Editing an antibody against an ASCH domain-containing protein

The surface our antibody covers has an exposed loop carrying a glutamine and an arginine, a hydrophobic patch where strands meet a helix, and an acidic loop. It belongs to an ASCH domain-containing protein from Hyphomicrobiales. Every structure and binding effect here is predicted by computer, and none is measured at the bench.

Here is the target: MATVDTFFIQPFRTHRKRLVPGQRVLAKTKHHALRDGERLGRTAEGLAVIHVSADDETGEVSALDVLARHGLIPEEFEEQIRAL

And here is the starting antibody Fv: VH: QVQLVQSGAEVKKPGASVKVSCKASGYTFTDHYLHWVRQAPGQGLEWVGWINPEYDQAFYAQKFRGRVTMTRDTSISTAYMELSRLRSDDTAVYYCAREQVSERSLSTYLDPWGRGTLVTVSS VL: QAVLTQPPSVSGAPGQRVTISCTGSSSFNLKRNIVHWYQQLPGTAPKLLIYENNKRSSGVPDRFSGSKSGTSASLAITGLQAEDEADYYCQSSSFITNRTVFGGGTQLTVL

Modelled complex:
């Protein structure tokens, strides 16, 4: 079983007066994720840059790190991250 | 109305490749991931992977990694799944399905689904 | 070995209530994961039935309901009708792991 590292950017936007997740964007490396997250974060209402290490077959998370936060992040997102 | 129209049935020999298409209409193609899910005869649903059509990024289930490629052409709102080195146990109906993101729970579900493309692998 | 476990079959007579369970494994816990349900009529593609544990998709009658408690989710069908004879799948995704997971499916037979 192999552990896989994934880097992605999670934007958030307002819909019906709630901050909801938009479509996530994968990045190849930590460096790309931080760079692209900074760029997209300048125009996003909210955005998180995330690193996840997980078992490739089961998806079981072994490490999670929020590398950067821009703007408004929904409390529901923060709660789900803490529960891991 | 949102529709996903898939290419027609394919018959292939072991060792060949197949490329299935999924044409989307009724929504902004780049706003939603597309998933591919297969179903062998008499069996359950098996997730193959997804593509993010905005950035041409794909993520594959571990079982298919190395044999599957997901691509898209945004000018015709069409996604593709190519499976190589086909075996008889790749015989299945291959569905495309549009990802919906939950507003509150950061979960995803699939709606709508294409009608499926039967791929038969036999000698 | 499916990450989400469903009974392979259930049956009921017209008018009765049936339930279909969906249970997470030790490696994929449903306590914090959201469950969705699909109906697949014979010879057709799956269709979204219940999303976000308990919300009915458009056009789904009130006799279909979903619930989740602890590590298990349940689909209930009351007032069972012949047209309900289908395969039913639970599904969850781990947003953070970028994966989608299906249960093994349950064949519902209407007697």

Numbering runs sequentially along each chain. Antibody residues carry the label VH or VL, and unlabelled residues are the target's. Each round edits the best design so far, which we call the template.

We begin in CDR-L3 with VL Ile96 to Glu. The isoleucine rests in the target's hydrophobic patch, against Val52, Leu64, Ile81 and Leu84. The edit is predicted to make the antibody bind worse. Glutamate keeps Val52 and Leu84 and reaches Val61, but lets go of Leu64 and Ile81. A charge probably sits uneasily here with the loop in its present form, so we keep the starting design.

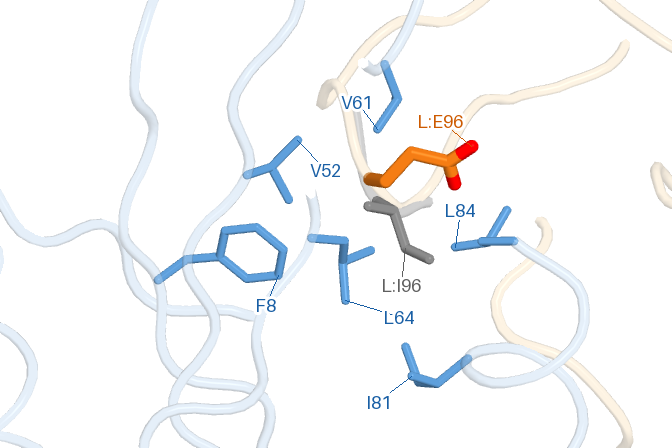
VL Ile96 to Glu, with the old side chain gray, the new one orange, and target residues including Val52, Leu64, Ile81 and Leu84 blue. Throughout, dashed lines are the polar contacts of just the one model drawn; the description keeps to bonds found in a majority of the models.

Round two combines VH Arg104 to Tyr in CDR-H3 with VL Phe95 to Trp and VL Asn98 to Gln in CDR-L3. The arginine grazes Glu76 and Gln80, the phenylalanine lies against Gln10, Arg24 and Phe77, and the asparagine hydrogen-bonds to Arg24. Taken together, the edits appear to favor binding in the model, and this becomes the template.

The tyrosine now leans on Arg18 and hydrogen-bonds to it, while the glutamine keeps the Arg24 bond and adds packing. The tryptophan spans Phe8, Phe77, Gln80 and Ile81 and hydrogen-bonds to Gln80. A broad ring with a donor plausibly suits a greasy patch with a polar rim, though we cannot divide the credit.

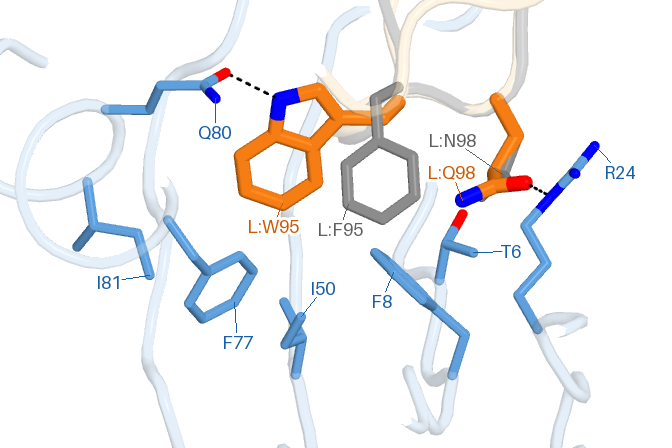
VL Phe95 to Trp and VL Asn98 to Gln, with target Phe8, Arg24, Phe77, Gln80 and Ile81.

On this template we repeat VL Ile96 to Glu, where the isoleucine now touches Val52, Leu64 and Leu84. Here's the takeaway: predicted binding improves, and the edit is carried forward. Glutamate holds Val52 and Leu64, and the neighbouring VL Trp95 gains Leu64. The contacts don't really explain the reversal, but the preceding edits may have changed how the loop accommodates a charge.

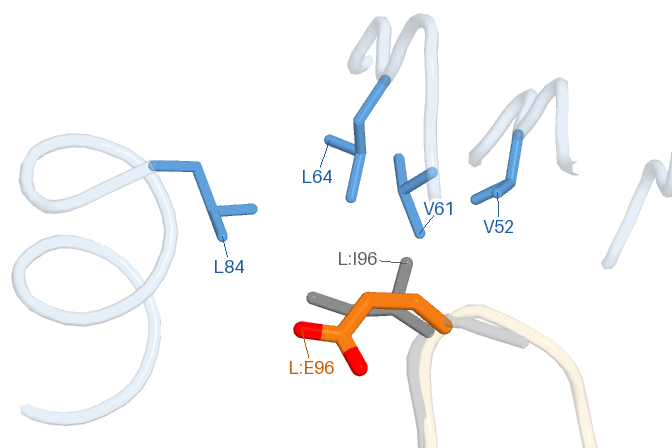
VL Ile96 to Glu among target Val52, Val61, Leu64 and Leu84.

Round four brings VH Tyr104 to Glu, VL Trp95 to Phe and VL Glu96 to Ile. The tyrosine rests on Arg18, the tryptophan covers the hydrophobic patch and bonds to Gln80, and the glutamate meets Val52 and Leu64. The set seems to diminish computed affinity, so we discard it. VH Glu104 hardly reaches Arg18, and VL Phe95 loses Leu64 and the Gln80 bond. Those losses may outweigh the contact VL Ile96 regains with Leu84.

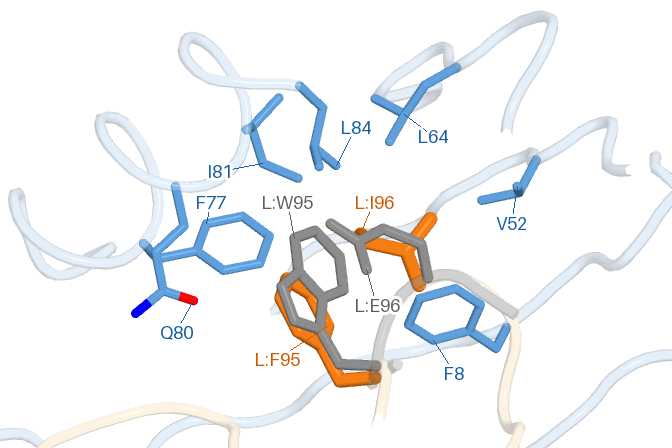
VL Trp95 to Phe and VL Glu96 to Ile, with target Phe8, Leu64, Phe77, Gln80 and Leu84.

Now to CDR-H2, for VH Trp50 to Tyr and VH Tyr55 to Phe. The original rings lie against Leu26 and Val25 respectively. This pair is expected to make the antibody bind worse. VH Phe55 still meets Val25, but VH Tyr50 trades Leu26 for packing and a hydrogen bond with Arg24. Elsewhere, VL Arg99 loses its salt bridge and backbone bond to Asp56. The new bond may not repay what is given up.

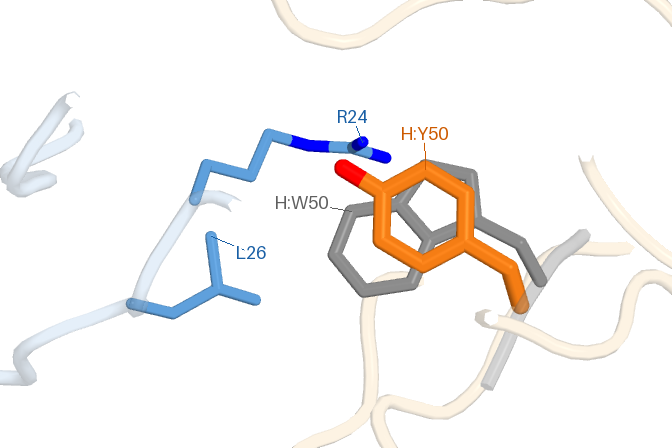
VH Trp50 to Tyr beside target Arg24 and Leu26.

Round six pairs VH Asn52 to Gln in CDR-H2 with VL Ser27 to His in CDR-L1. The asparagine only brushes Arg24 and Val25, and the serine Thr58. Together they appear binding-neutral in the prediction, and the template stays. The glutamine bonds to the Arg24 backbone, and the histidine touches Thr58 and bonds to Glu60. Such polar contacts may simply replace bonds to water.

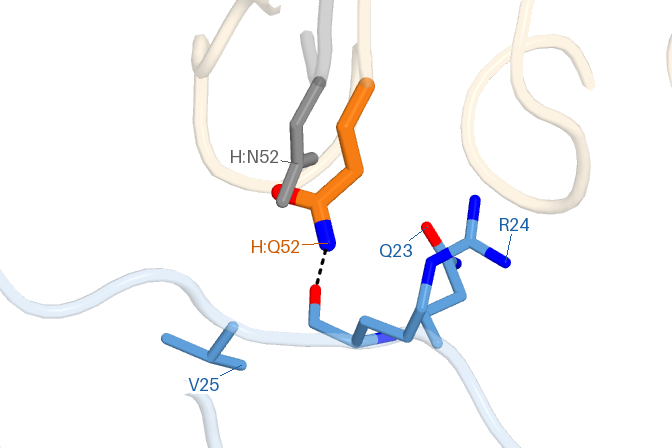
VH Asn52 to Gln beside target Gln23, Arg24 and Val25.

Next come VH Asp31 to Gln and VH Tyr33 to Gln in CDR-H1, with VL Thr97 to Phe in CDR-L3. The aspartate's backbone bonds to Gln23, the tyrosine lies on Arg24 and bonds to its backbone, and the threonine skims Ala54, Gly59 and Val61. The takeaway is that modelled binding deteriorates. VH Gln31 scarcely meets Gln23, VH Gln33 bonds to Gln23 and Arg24, and VL Phe97 settles against Gly59. Several new bonds form, so the contacts offer no clear explanation.

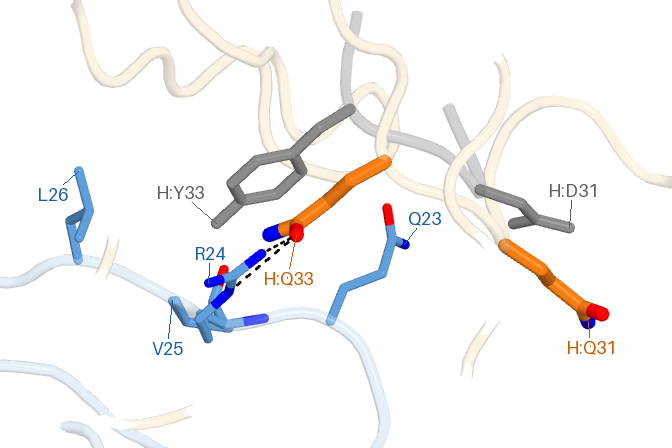
VH Tyr33 to Gln and VH Asp31 to Gln along target Gln23 through Leu26.

Round eight tries VH Gln57 to Leu in CDR-H2 with VL Thr97 to Leu. The glutamine rests on Leu26 and bonds to its backbone, while the threonine makes only glancing contact. The pair seems to reduce predicted affinity. VH Leu57 shifts to Lys28, and VL Leu97 meets Gly59. Leucine's side chain cannot hydrogen-bond, which suggests one cost, although either edit could be responsible.

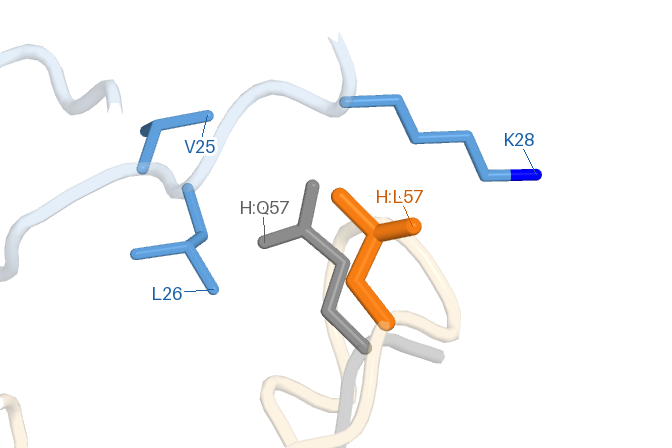
VH Gln57 to Leu with target Val25, Leu26 and Lys28.

We then take VH Gln57 to Leu alone, starting from the same hold on Leu26. It is predicted to make the antibody bind worse. Again the leucine leaves Leu26 for Lys28, and CDR-H3 contacts with Val20 and Pro21 are also lost. So this edit is unfavorable by itself, perhaps because a nonpolar side chain is a poor neighbour for exposed backbone.

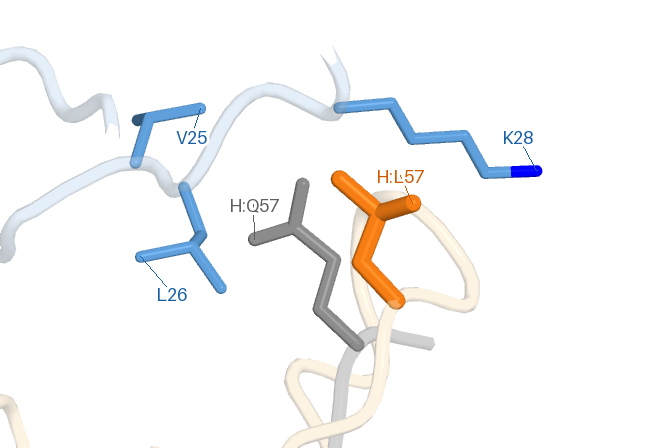
The single edit VH Gln57 to Leu, near target Val25, Leu26 and Lys28.

Round ten combines VH Ser105 to Thr in CDR-H3, VL Trp95 to Phe and VL Glu96 to Leu. The serine just brushes Pro21 and Gln80, and the two VL residues occupy the hydrophobic patch. As a group, the edits appear to disfavor modelled binding. The threonine's backbone bonds to Gln80 and the leucine adds Leu84, but the phenylalanine gives up Leu64, Ile81 and the ring's bond to Gln80. As in round four, the smaller ring is a suspect, though it is never tested alone.

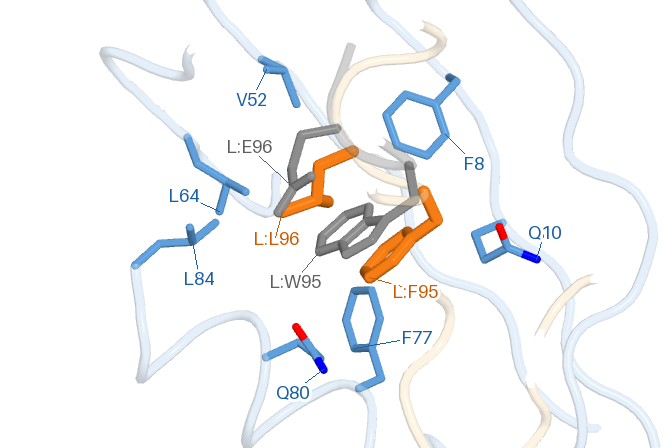
VL Trp95 to Phe and VL Glu96 to Leu, with target Phe8, Val52, Leu64, Phe77, Gln80 and Leu84.

Now consider VH Tyr33 to Phe with VH Gln57 to Arg. The old residues touch Arg24 and Leu26 respectively, each bonding to the backbone. Here, predicted binding holds steady, and we keep the template. Both bonds disappear: the phenylalanine lies against Gln23 and Arg24, and the arginine hardly reaches Leu26. Neither bond looks indispensable, and new packing, including VH Trp50 on Arg24, may compensate.

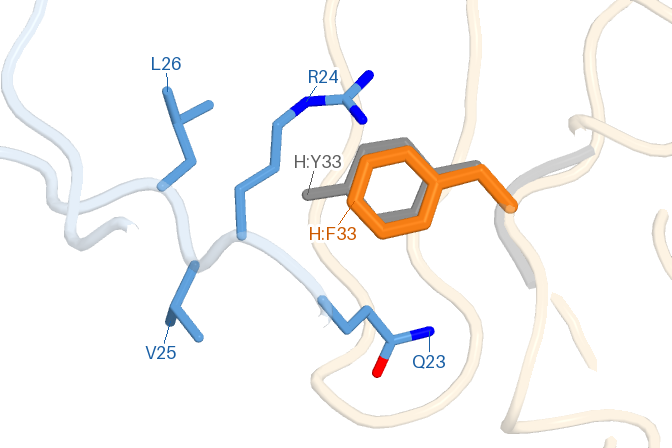
VH Tyr33 to Phe along target Gln23 through Leu26.

Round twelve makes VH Gln57 to Asn, at the Leu26 contact, and VL Glu96 to Leu, against Val52 and Leu64. These edits seem to diminish computed affinity. The shorter asparagine keeps the backbone bond but loses its packing on Leu26. The leucine adds Val61 and Leu84, while VL Trp95 loses Leu64. Either loss could matter, and extra hydrophobic contact evidently guarantees nothing.

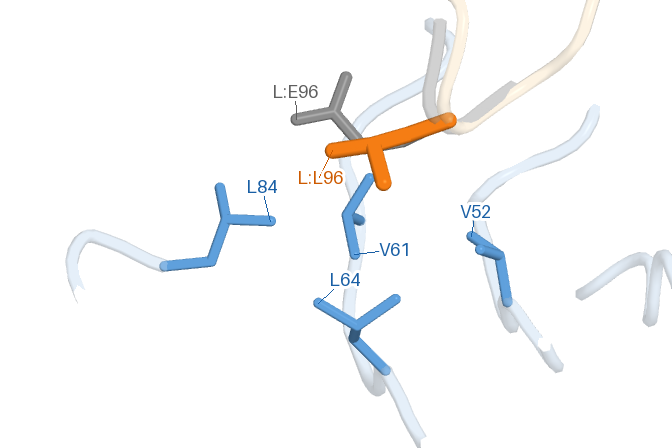
VL Glu96 to Leu among target Val52, Val61, Leu64 and Leu84.

Round thirteen joins VH Tyr33 to Asn with VH Val101 to Ile in CDR-H3. The tyrosine holds Arg24, and the valine sits on Pro21. The pair is predicted to make the antibody bind better, and both edits enter the template. The asparagine hydrogen-bonds to Gln23, and the isoleucine covers Gly22 as well as Pro21. Nearby, VH Gln57 gains Val25 and VH Phe59 gains Leu26. One smaller and one larger side chain may together let the target's loop sit more snugly.

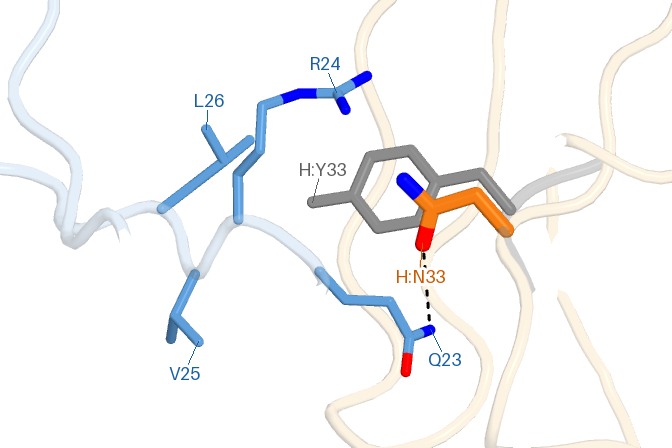
VH Tyr33 to Asn along target Gln23 through Leu26.

Next are VH Gln100 to Ile in CDR-H3 and VL Asn33 to Lys in CDR-L1, where neither old residue has a lasting target contact. Together they appear neutral for predicted binding and are not kept. The replacements also stay clear of the target, which probably explains it.

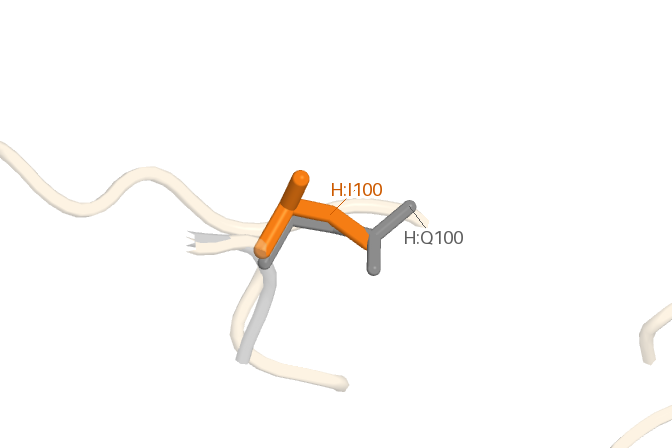
VH Gln100 to Ile, with no target residue close enough to draw.

Round fifteen isolates VL Asn33 to Lys, again replacing a residue outside the interface. The takeaway is that computed binding holds steady. The lysine finds no partner, and although VL Arg32 next door picks up Ala83, that seems too little to matter. The template stands.

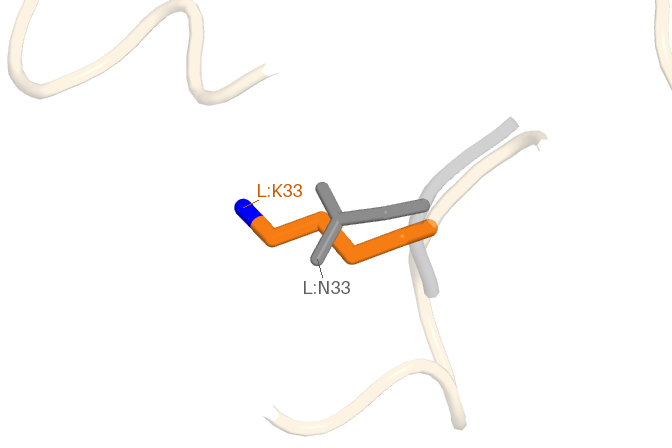
VL Asn33 to Lys, with no target residue in drawing range.

Back in CDR-H3, we try VH Tyr109 to Trp, where the tyrosine has no consistent contact with the target. The edit seems to leave modelled affinity intact and is not adopted. VH Glu103 gains a backbone bond to Arg18, but the larger ring itself presumably lies too far away to contribute.

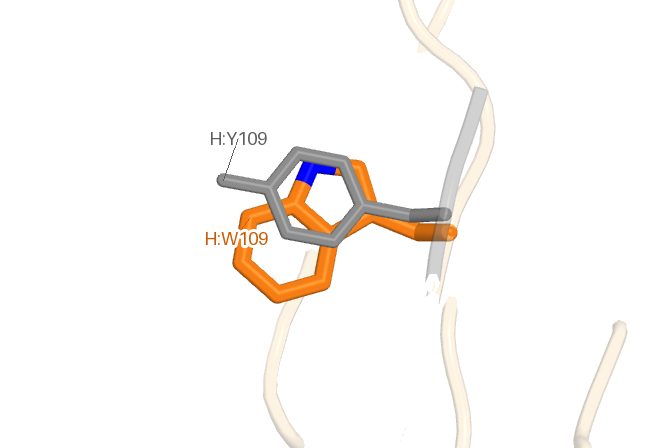
VH Tyr109 to Trp, with no target residue near enough to show.

Round seventeen is VL Ser57 to Pro in CDR-L2, where the serine does not engage the target. The antibody is predicted to bind no differently. Proline restricts a backbone, but it makes no lasting contact here, so any stiffening probably has little bearing on the interface. We leave it out.

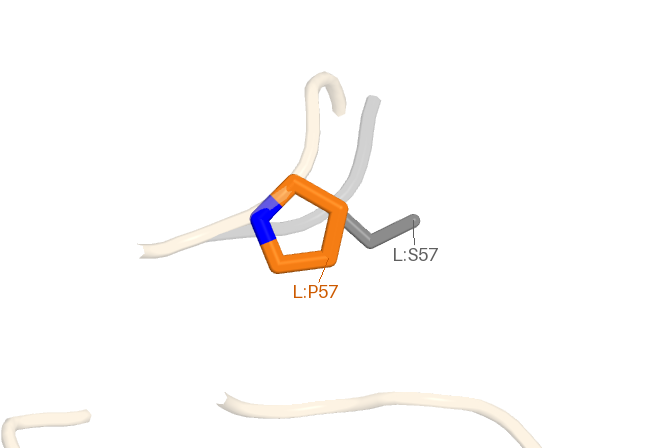
VL Ser57 to Pro, with no target residue close enough to appear.

The best design is therefore the template from round thirteen, predicted to bind far better than the start, with a confidently modelled interface. It carries VH Asn33, VH Ile101, VH Tyr104, VL Trp95, VL Glu96 and VL Gln98.

Its sequence is: VH: QVQLVQSGAEVKKPGASVKVSCKASGYTFTDHNLHWVRQAPGQGLEWVGWINPEYDQAFYAQKFRGRVTMTRDTSISTAYMELSRLRSDDTAVYYCAREQISEYSLSTYLDPWGRGTLVTVSS VL: QAVLTQPPSVSGAPGQRVTISCTGSSSFNLKRNIVHWYQQLPGTAPKLLIYENNKRSSGVPDRFSGSKSGTSASLAITGLQAEDEADYYCQSSSWETQRTVFGGGTQLTVL

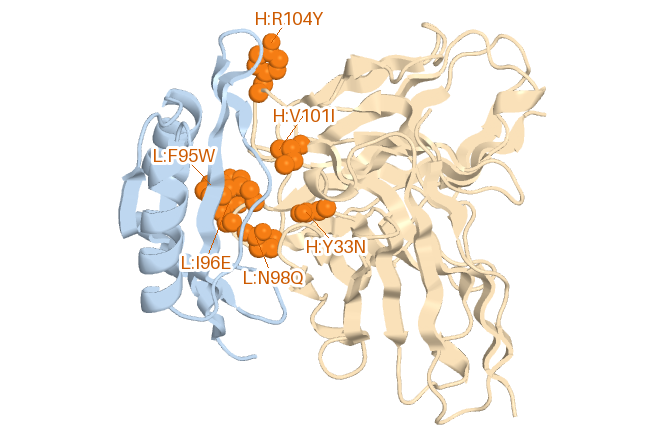
The whole final complex, with the target pale blue, the antibody pale orange, and side chains that differ from the start as orange spheres.

So what does this target want? At the hydrophobic patch, the predictions favor designs with VL Trp95, a large ring covering Phe8, Leu64, Phe77 and Ile81 while bonding to Gln80, with VH Leu106 also on Phe77. VL Glu96 is favored only in the background that includes that tryptophan.

Along the loop from Pro21 to Leu26, they favor a mixture of packing and polar contacts. VH Ile101 covers Pro21 and Gly22, and the aromatic VH Trp50, VH Tyr55 and VH Phe59 line Arg24 through Leu26. Amides supply hydrogen bonds: VH Asn33 to Gln23, VH Asn52 and VL Gln98 to Arg24, and VH Gln57 to Leu26. Opposite charges, never edited here, complete the interface, with VH Glu99 meeting Arg24, and VH Arg65 and VL Arg99 meeting Asp56.

The predictions argue against leucine at VH 57. Less certainly, since the edits come in groups, they argue against smaller rings at VL 95 or VH 50 and bulky hydrophobic side chains at VL 97. They offer little reward for editing positions that never reach the target.